The binder covered a patch of helix, strand and loop on the SseB protein N-terminal domain-containing protein from Kibdelosporangium, where hydrophobic side chains lay among aspartates and arginines. The binder was a nanobody of 117 residues, numbered here sequentially rather than by an antibody scheme. All structures and binding outcomes were computed predictions, not measurements.

Target: MVAAFRRATVYAERHDTAIPMRDYPAGQGLWLPVYSSLAEMARSLGRECAFFSLSGADLLDDLVPCLTRAHGRIIAVMLDPDSAHAMAFPPVRGIVPDDIAVSGGGR

Starting nanobody: DVQLVESGGGVVQPGGSLRLSCVASGYSFNFVLAGWYRQAPGKEREKVAHILSSGFTDYADSAKGRFTISRDESKNTVYLQMNSLRPEDTAAYYCRALPWDSNGTYWGQGTLVTVSS

In the starting model, the nanobody's Val32 and Leu33 in CDR1 and Leu52 and Phe56 in CDR2 lay along the target's helical stretch from Asp62 to Ala70. In CDR3, Arg96 paired with target Asp58 and Asp62, while Trp100 rested against target Arg14, Thr17, Ile19 and Phe52. This design was the first baseline, meaning the best design so far, from which each step was made and against which it was judged.

Step 1. With p.Leu52Tyr, p.Phe56His and p.Asn103Asp, the nanobody was predicted to rank far below the baseline. Leu52 had lain against target Cys66 and Leu67, and Phe56 against Cys66, Arg69 and Ala70, while Asn103 in CDR3 had only grazed target Ser53. The variant could not be placed reliably on the target, so there were no new contacts to interpret. More polar rings may have suited the helix poorly, but no mutation could be singled out.

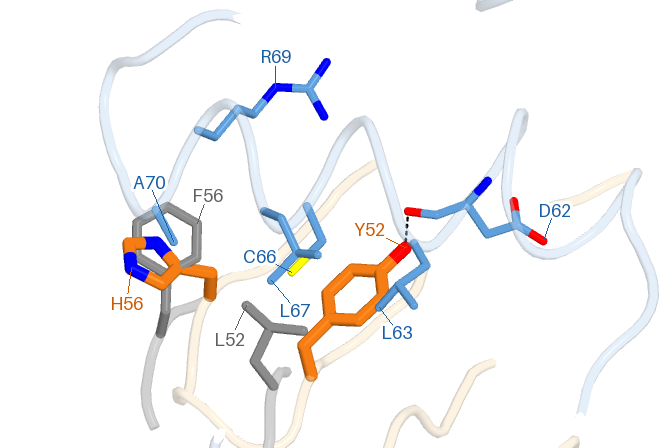
Mutations p.Leu52Tyr and p.Phe56His near target Cys66, Leu67, Arg69 and Ala70, with old side chains gray, new ones orange and target residues blue. Throughout, dashed lines are the polar contacts of just the one model drawn; some don't hold up in repeat predictions, and the text doesn't count them.

Step 2. For p.Arg96Leu in CDR3, the computed consequence was that binding worsened. Arginine had formed salt bridges with target Asp58 and Asp62, whereas the shorter, uncharged leucine scarcely reached Asp62. Leaving these carboxylates without their positive partner was the likely cost, and Arg96 stayed.

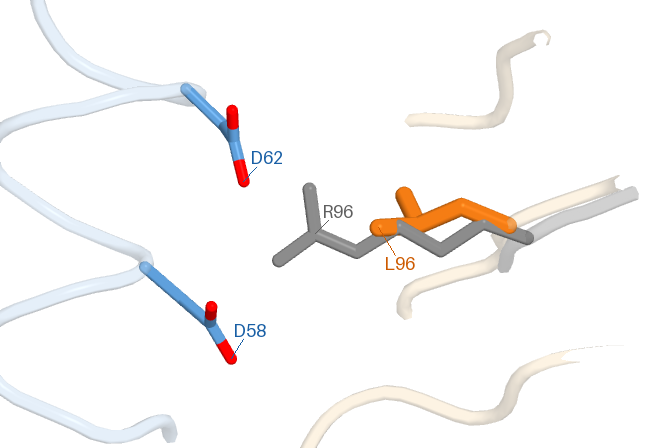
Mutation p.Arg96Leu beside target Asp58 and Asp62.

Step 3. By the model's reckoning, the variant with p.Leu52Phe and p.Phe56Tyr was a far weaker binder than the baseline. The original CDR2 pair had covered target Cys66, Leu67, Arg69 and Ala70, but no trustworthy arrangement emerged for the new pair. Both replacements added bulk, which suggested crowding against the helix. Neither was kept.

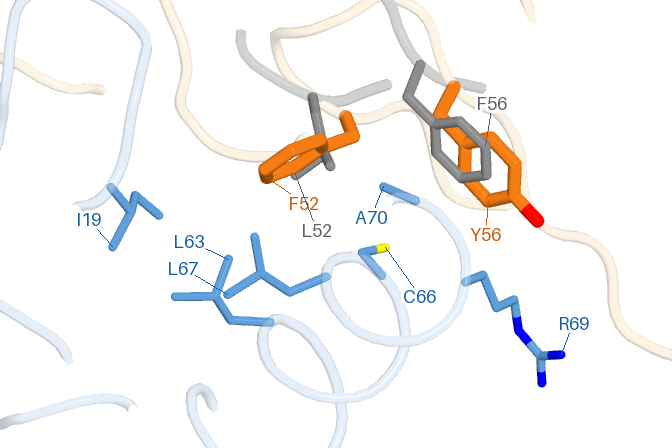
Mutations p.Leu52Phe and p.Phe56Tyr near target Leu63, Cys66, Leu67, Arg69 and Ala70.

Step 4. With p.Asn30Ser, p.Asp58Arg and p.Arg96Lys, the nanobody was expected to rank below the baseline. Position 30 in CDR1 brushed target Arg14 either way, and Lys96 preserved the bridges to both target aspartates. The nanobody's own Asp58, in CDR2, had paired with target Arg69; arginine there instead lay on target Pro65 and Cys66 and bridged to Asp99. Framework Lys47 gained bonds to target Asp61 and Asp62, while binder Ser53 lost its hydrogen bond to target Thr17. The new charge pairs apparently did not offset what was disturbed, and the baseline stood.

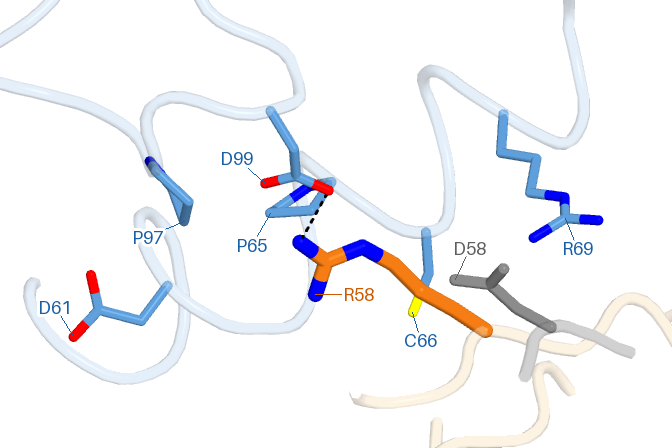
Mutation p.Asp58Arg among target Pro65, Cys66, Arg69 and Asp99.

Step 5. For p.Ser53Ile in CDR2, the prediction was that binding held. Serine's hydrogen bond to the backbone of target Thr17 gave way to packing against the same residue. The backbone of binder Trp100 gained a hydrogen bond to target Arg14, and binder Leu33 drew away from target Asp62. The hydroxyl seemed replaceable, but the mutation was not adopted.

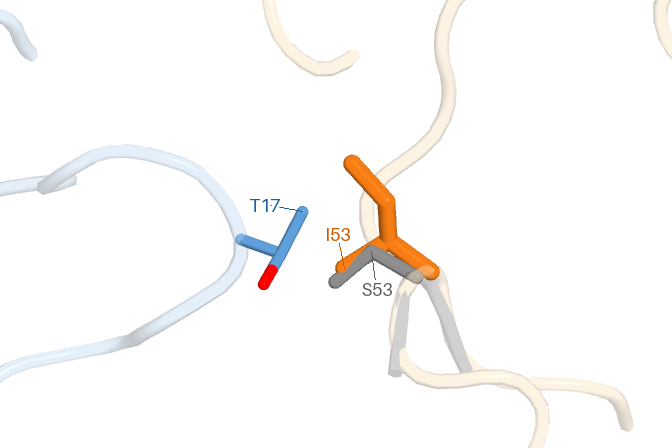
Mutation p.Ser53Ile next to target Thr17.

Step 6. By the model's reckoning, the p.Thr105Ser variant was a stronger binder than the baseline. In CDR3, threonine had both hydrogen-bonded to target Asp58 and pressed against it. Serine, smaller by a methyl group, kept only the bond, and binder Leu98 lost its contact with target Phe52. The contacts did not explain the gain, though a smaller side chain may have sat more easily beside the carboxylate. This variant became the baseline.

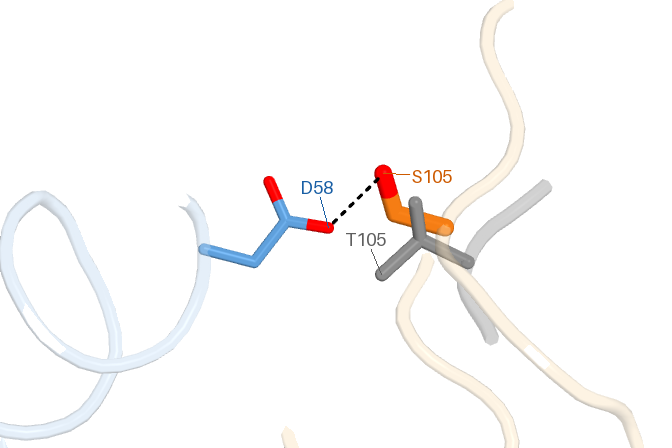
Mutation p.Thr105Ser next to target Asp58.

Step 7. With p.Phe56Gln and p.Ser105Asn, the nanobody was predicted to fall far below the new baseline. Asn105 still hydrogen-bonded to target Asp58. Gln56, however, touched only target Ala70, where the phenyl ring had also covered Cys66 and Arg69. Binder His50 picked up Cys66, and framework Lys64 came near the like-charged target Arg69. Lost packing and added repulsion were plausible causes, although the mutations were not separated. Both were dropped.

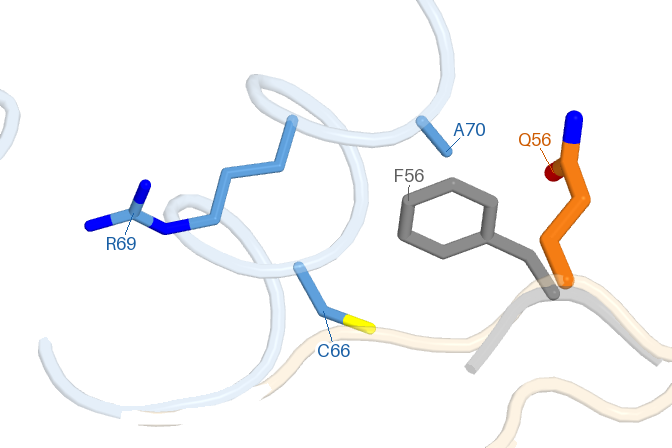
Mutation p.Phe56Gln beside target Cys66, Arg69 and Ala70.

Step 8. For p.His50Leu, p.Leu52Asp and p.Ser105Pro together, modelled binding worsened. Leu50 in CDR2 met target Asp62 as histidine had, but Asp52 kept Cys66 without Leu67, and Pro105 had no hydroxyl to offer target Asp58. Elsewhere CDR2 loosened from target Thr17, Cys66 and Arg69. New bonds from binder Lys64 to target Asp99 and from binder Ser102 to target Ser53 apparently fell short of compensating, and the set was discarded.

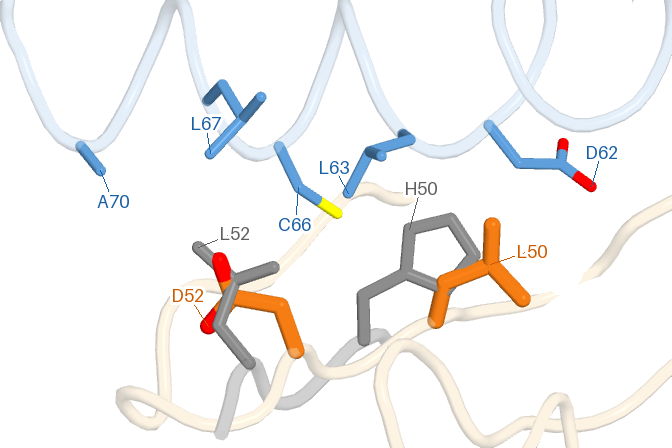
Mutations p.Leu52Asp and p.His50Leu near target Asp62, Leu63, Cys66 and Leu67.

Step 9. As the model judged it, the variant with p.Leu52Met, p.Phe56Tyr and p.Asp101Asn was a weaker binder than the baseline. Flexible, nonpolar methionine retained leucine's contacts with target Cys66 and Leu67. Tyr56 stayed on target Arg69 and Ala70 but left Cys66 to binder His50, and neutral Asn101 in CDR3 gave up a salt bridge to target Arg14. Either loss could have contributed, and the baseline was unchanged.

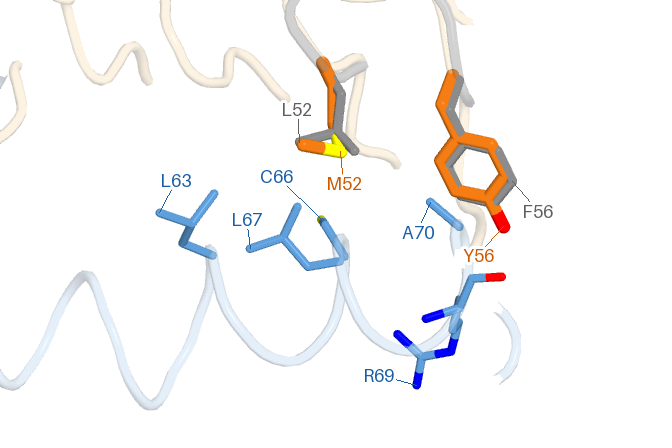
Mutations p.Phe56Tyr and p.Leu52Met near target Cys66, Leu67, Arg69 and Ala70.

Step 10. With p.Trp100Tyr, the nanobody was expected to rank below the baseline. Tyrosine remained against target Arg14 and Phe52, but replaced the indole's packing on Thr17 and Ile19 with a hydrogen bond to the Thr17 backbone. Binder Leu33 also lost target Cys66. A polar bond seemed a poor exchange for broad nonpolar contact here, and tryptophan was retained.

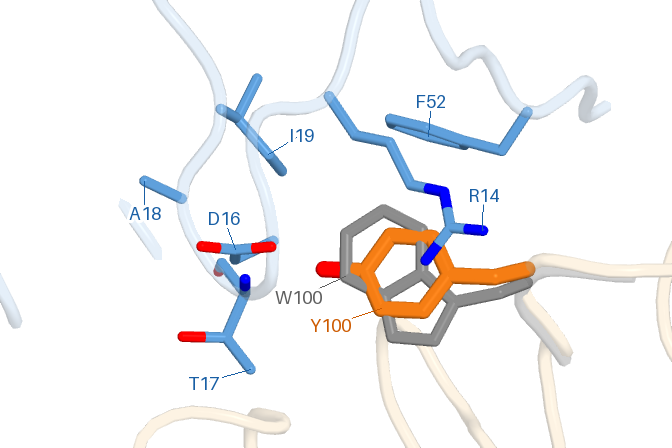
Mutation p.Trp100Tyr among target Arg14, Thr17, Ile19 and Phe52.

Step 11. For p.Leu52Asp alone, computed binding worsened sharply. As in step 8, aspartate touched target Cys66 but no longer Leu67. Placing a carboxylate against this hydrophobic surface probably cost it water without supplying a partner. The penalty exceeded that of step 8, hinting that the companion mutations there had softened it. Leu52 stayed.

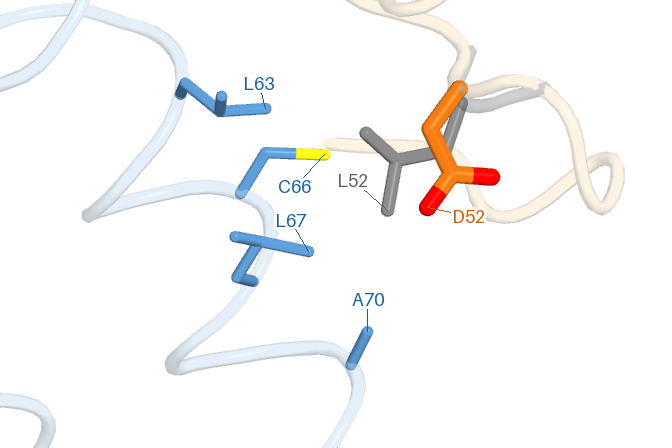
Mutation p.Leu52Asp beside target Leu63, Cys66, Leu67 and Ala70.

Step 12. By the model's reckoning, the p.Trp100Phe variant was about as good a binder as the baseline. Phenylalanine lost target Ile19 but still lay against Arg14, Thr17 and Phe52. This suggested that tyrosine's trouble in step 10 came from its hydroxyl or the lost Thr17 packing, more than from missing Ile19. The baseline kept Trp100.

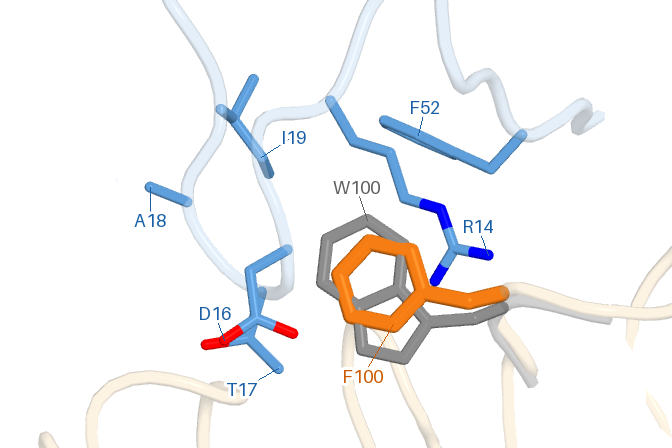
Mutation p.Trp100Phe among target Arg14, Thr17, Ile19 and Phe52.

Step 13. With p.Leu98Ile, p.Trp100Arg and p.Ser105Leu, all in CDR3, the nanobody was predicted to rank below the baseline. Ile98 preserved the contact with target Leu54. Arg100 hydrogen-bonded to the backbone of target Asp16, but abandoned Thr17, Ile19 and Phe52 and set a positive charge against Arg14. Leu105 could not replace serine's bond to target Asp58. Repulsion and lost contacts probably shared the blame, and none of the mutations went forward.

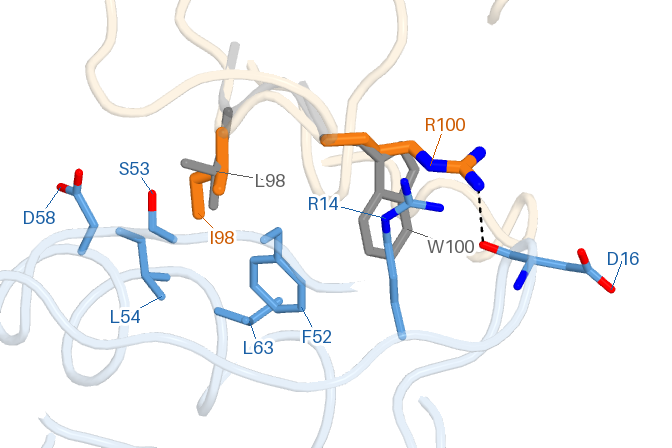
Mutations p.Trp100Arg and p.Leu98Ile near target Arg14, Asp16, Phe52 and Leu54.

Step 14. For p.Ser53Lys with p.Phe56Trp, modelled binding held. Lys53, like isoleucine earlier, traded the hydrogen bond to target Thr17 for packing, and Trp56 covered target Arg69 and Ala70 but not Cys66. Gains elsewhere, including binder Asp58 against target Cys66, seemed to balance losses such as the bridge from binder Asp101 to target Arg14. The baseline remained in place.

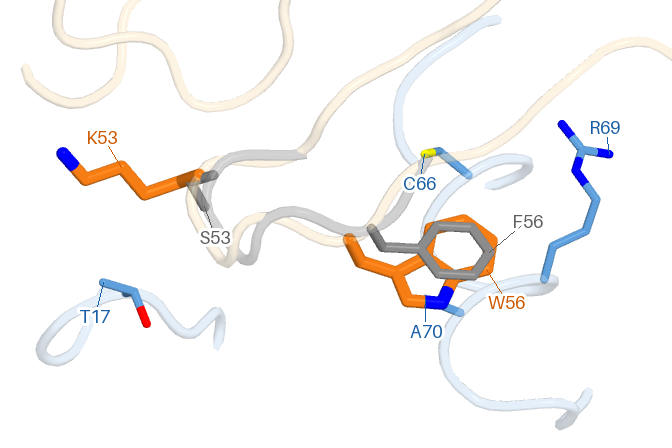
Mutations p.Phe56Trp and p.Ser53Lys near target Thr17, Cys66, Arg69 and Ala70.

Step 15. In the model's estimate, the variant with p.Val32Phe and p.Ser53Ala was a stronger binder than the baseline. Valine in CDR1 had touched target Phe52 and Leu63, and the larger ring reached Leu54 as well. Ala53 rested on target Thr17 in place of serine's hydrogen bond. Binder Asn103 gained a hydrogen bond to target Thr9, while binder Leu98, Asp101 and Ser105 lost their links to target Leu54, Arg14 and Asp58, respectively. Since earlier changes at position 53 had seemed neutral, fuller hydrophobic coverage by Phe32 was a plausible but untested explanation. Both mutations entered the baseline.

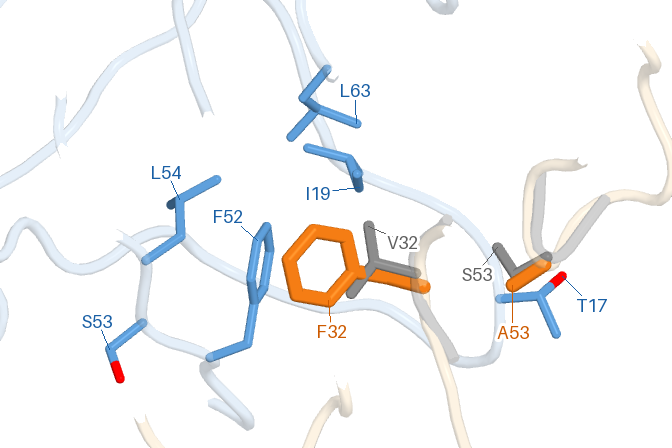
Mutations p.Val32Phe and p.Ser53Ala near target Thr17, Phe52, Leu54 and Leu63.

Step 16. With p.Phe56Ser, p.Asp58Ile and p.Asn103Pro, the nanobody was predicted to rank above the baseline. Ser56 only skimmed target Ala70, where phenylalanine had covered Arg69 and Ala70. Ile58 surrendered the salt bridge to target Arg69 but lay against both Arg69 and Cys66, and binder Leu52 regained target Leu67. Pro103 exchanged the hydrogen bond to target Thr9 for packing across Thr9, Ser53 and Leu54. New nonpolar contact on the helix and strands may have outweighed the lost ring and polar bonds, and the mutations were kept as a group.

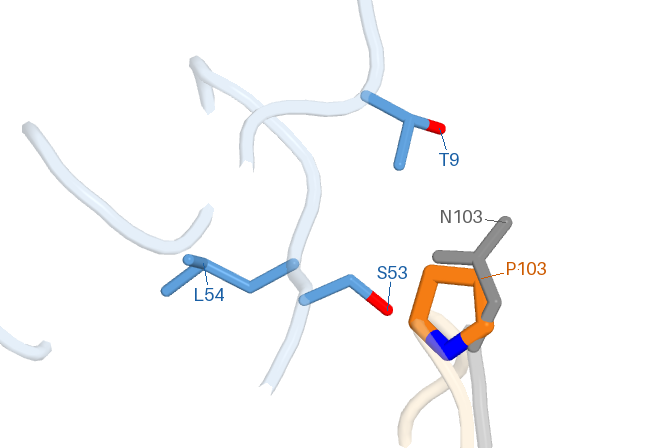
Mutation p.Asn103Pro beside target Thr9, Ser53 and Leu54.

The best design overall came from step 16 and carried p.Val32Phe, p.Ser53Ala, p.Phe56Ser, p.Asp58Ile, p.Asn103Pro and p.Thr105Ser. It was predicted to bind far better than the starting nanobody, and its interface was modelled with confidence.

Final nanobody: DVQLVESGGGVVQPGGSLRLSCVASGYSFNFFLAGWYRQAPGKEREKVAHILASGSTIYADSAKGRFTISRDESKNTVYLQMNSLRPEDTAAYYCRALPWDSPGSYWGQGTLVTVSS

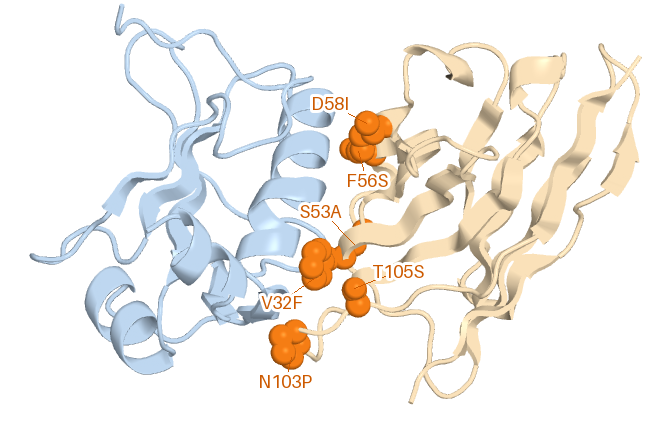
The whole final complex, with the target pale blue, the nanobody pale orange and side chains that differ from the start as orange spheres.

Taken together, the predictions favored broad nonpolar coverage of this target, with a positive charge facing its acidic pair. Binder Arg96 supplied that charge to target Asp58 and Asp62, supported by a hydrogen bond from framework Tyr37 to Asp62. At binder position 100, tryptophan or phenylalanine suited the surface formed by target Arg14, Thr17 and Phe52. Binder Leu33 and Leu52 lay on the helix, and every variant that replaced Leu52 fared worse, though only aspartate was tried alone.

The favored combinations also placed an aromatic ring at binder position 32 over target Phe52, Leu54 and Leu63, isoleucine at 58 against the helix, and proline at 103 against the strands. Serine was preferred to threonine at 105, and position 53 accepted varied side chains. The ring at 56 was dispensable in the design that also gained Ile58 and Pro103. The clearest things to avoid were aspartate at 52, leucine in place of the charge at 96, and tyrosine at 100. With less certainty, because other mutations accompanied them, the predictions also counted against bulky rings at 52 and a positive charge at 100 beside target Arg14.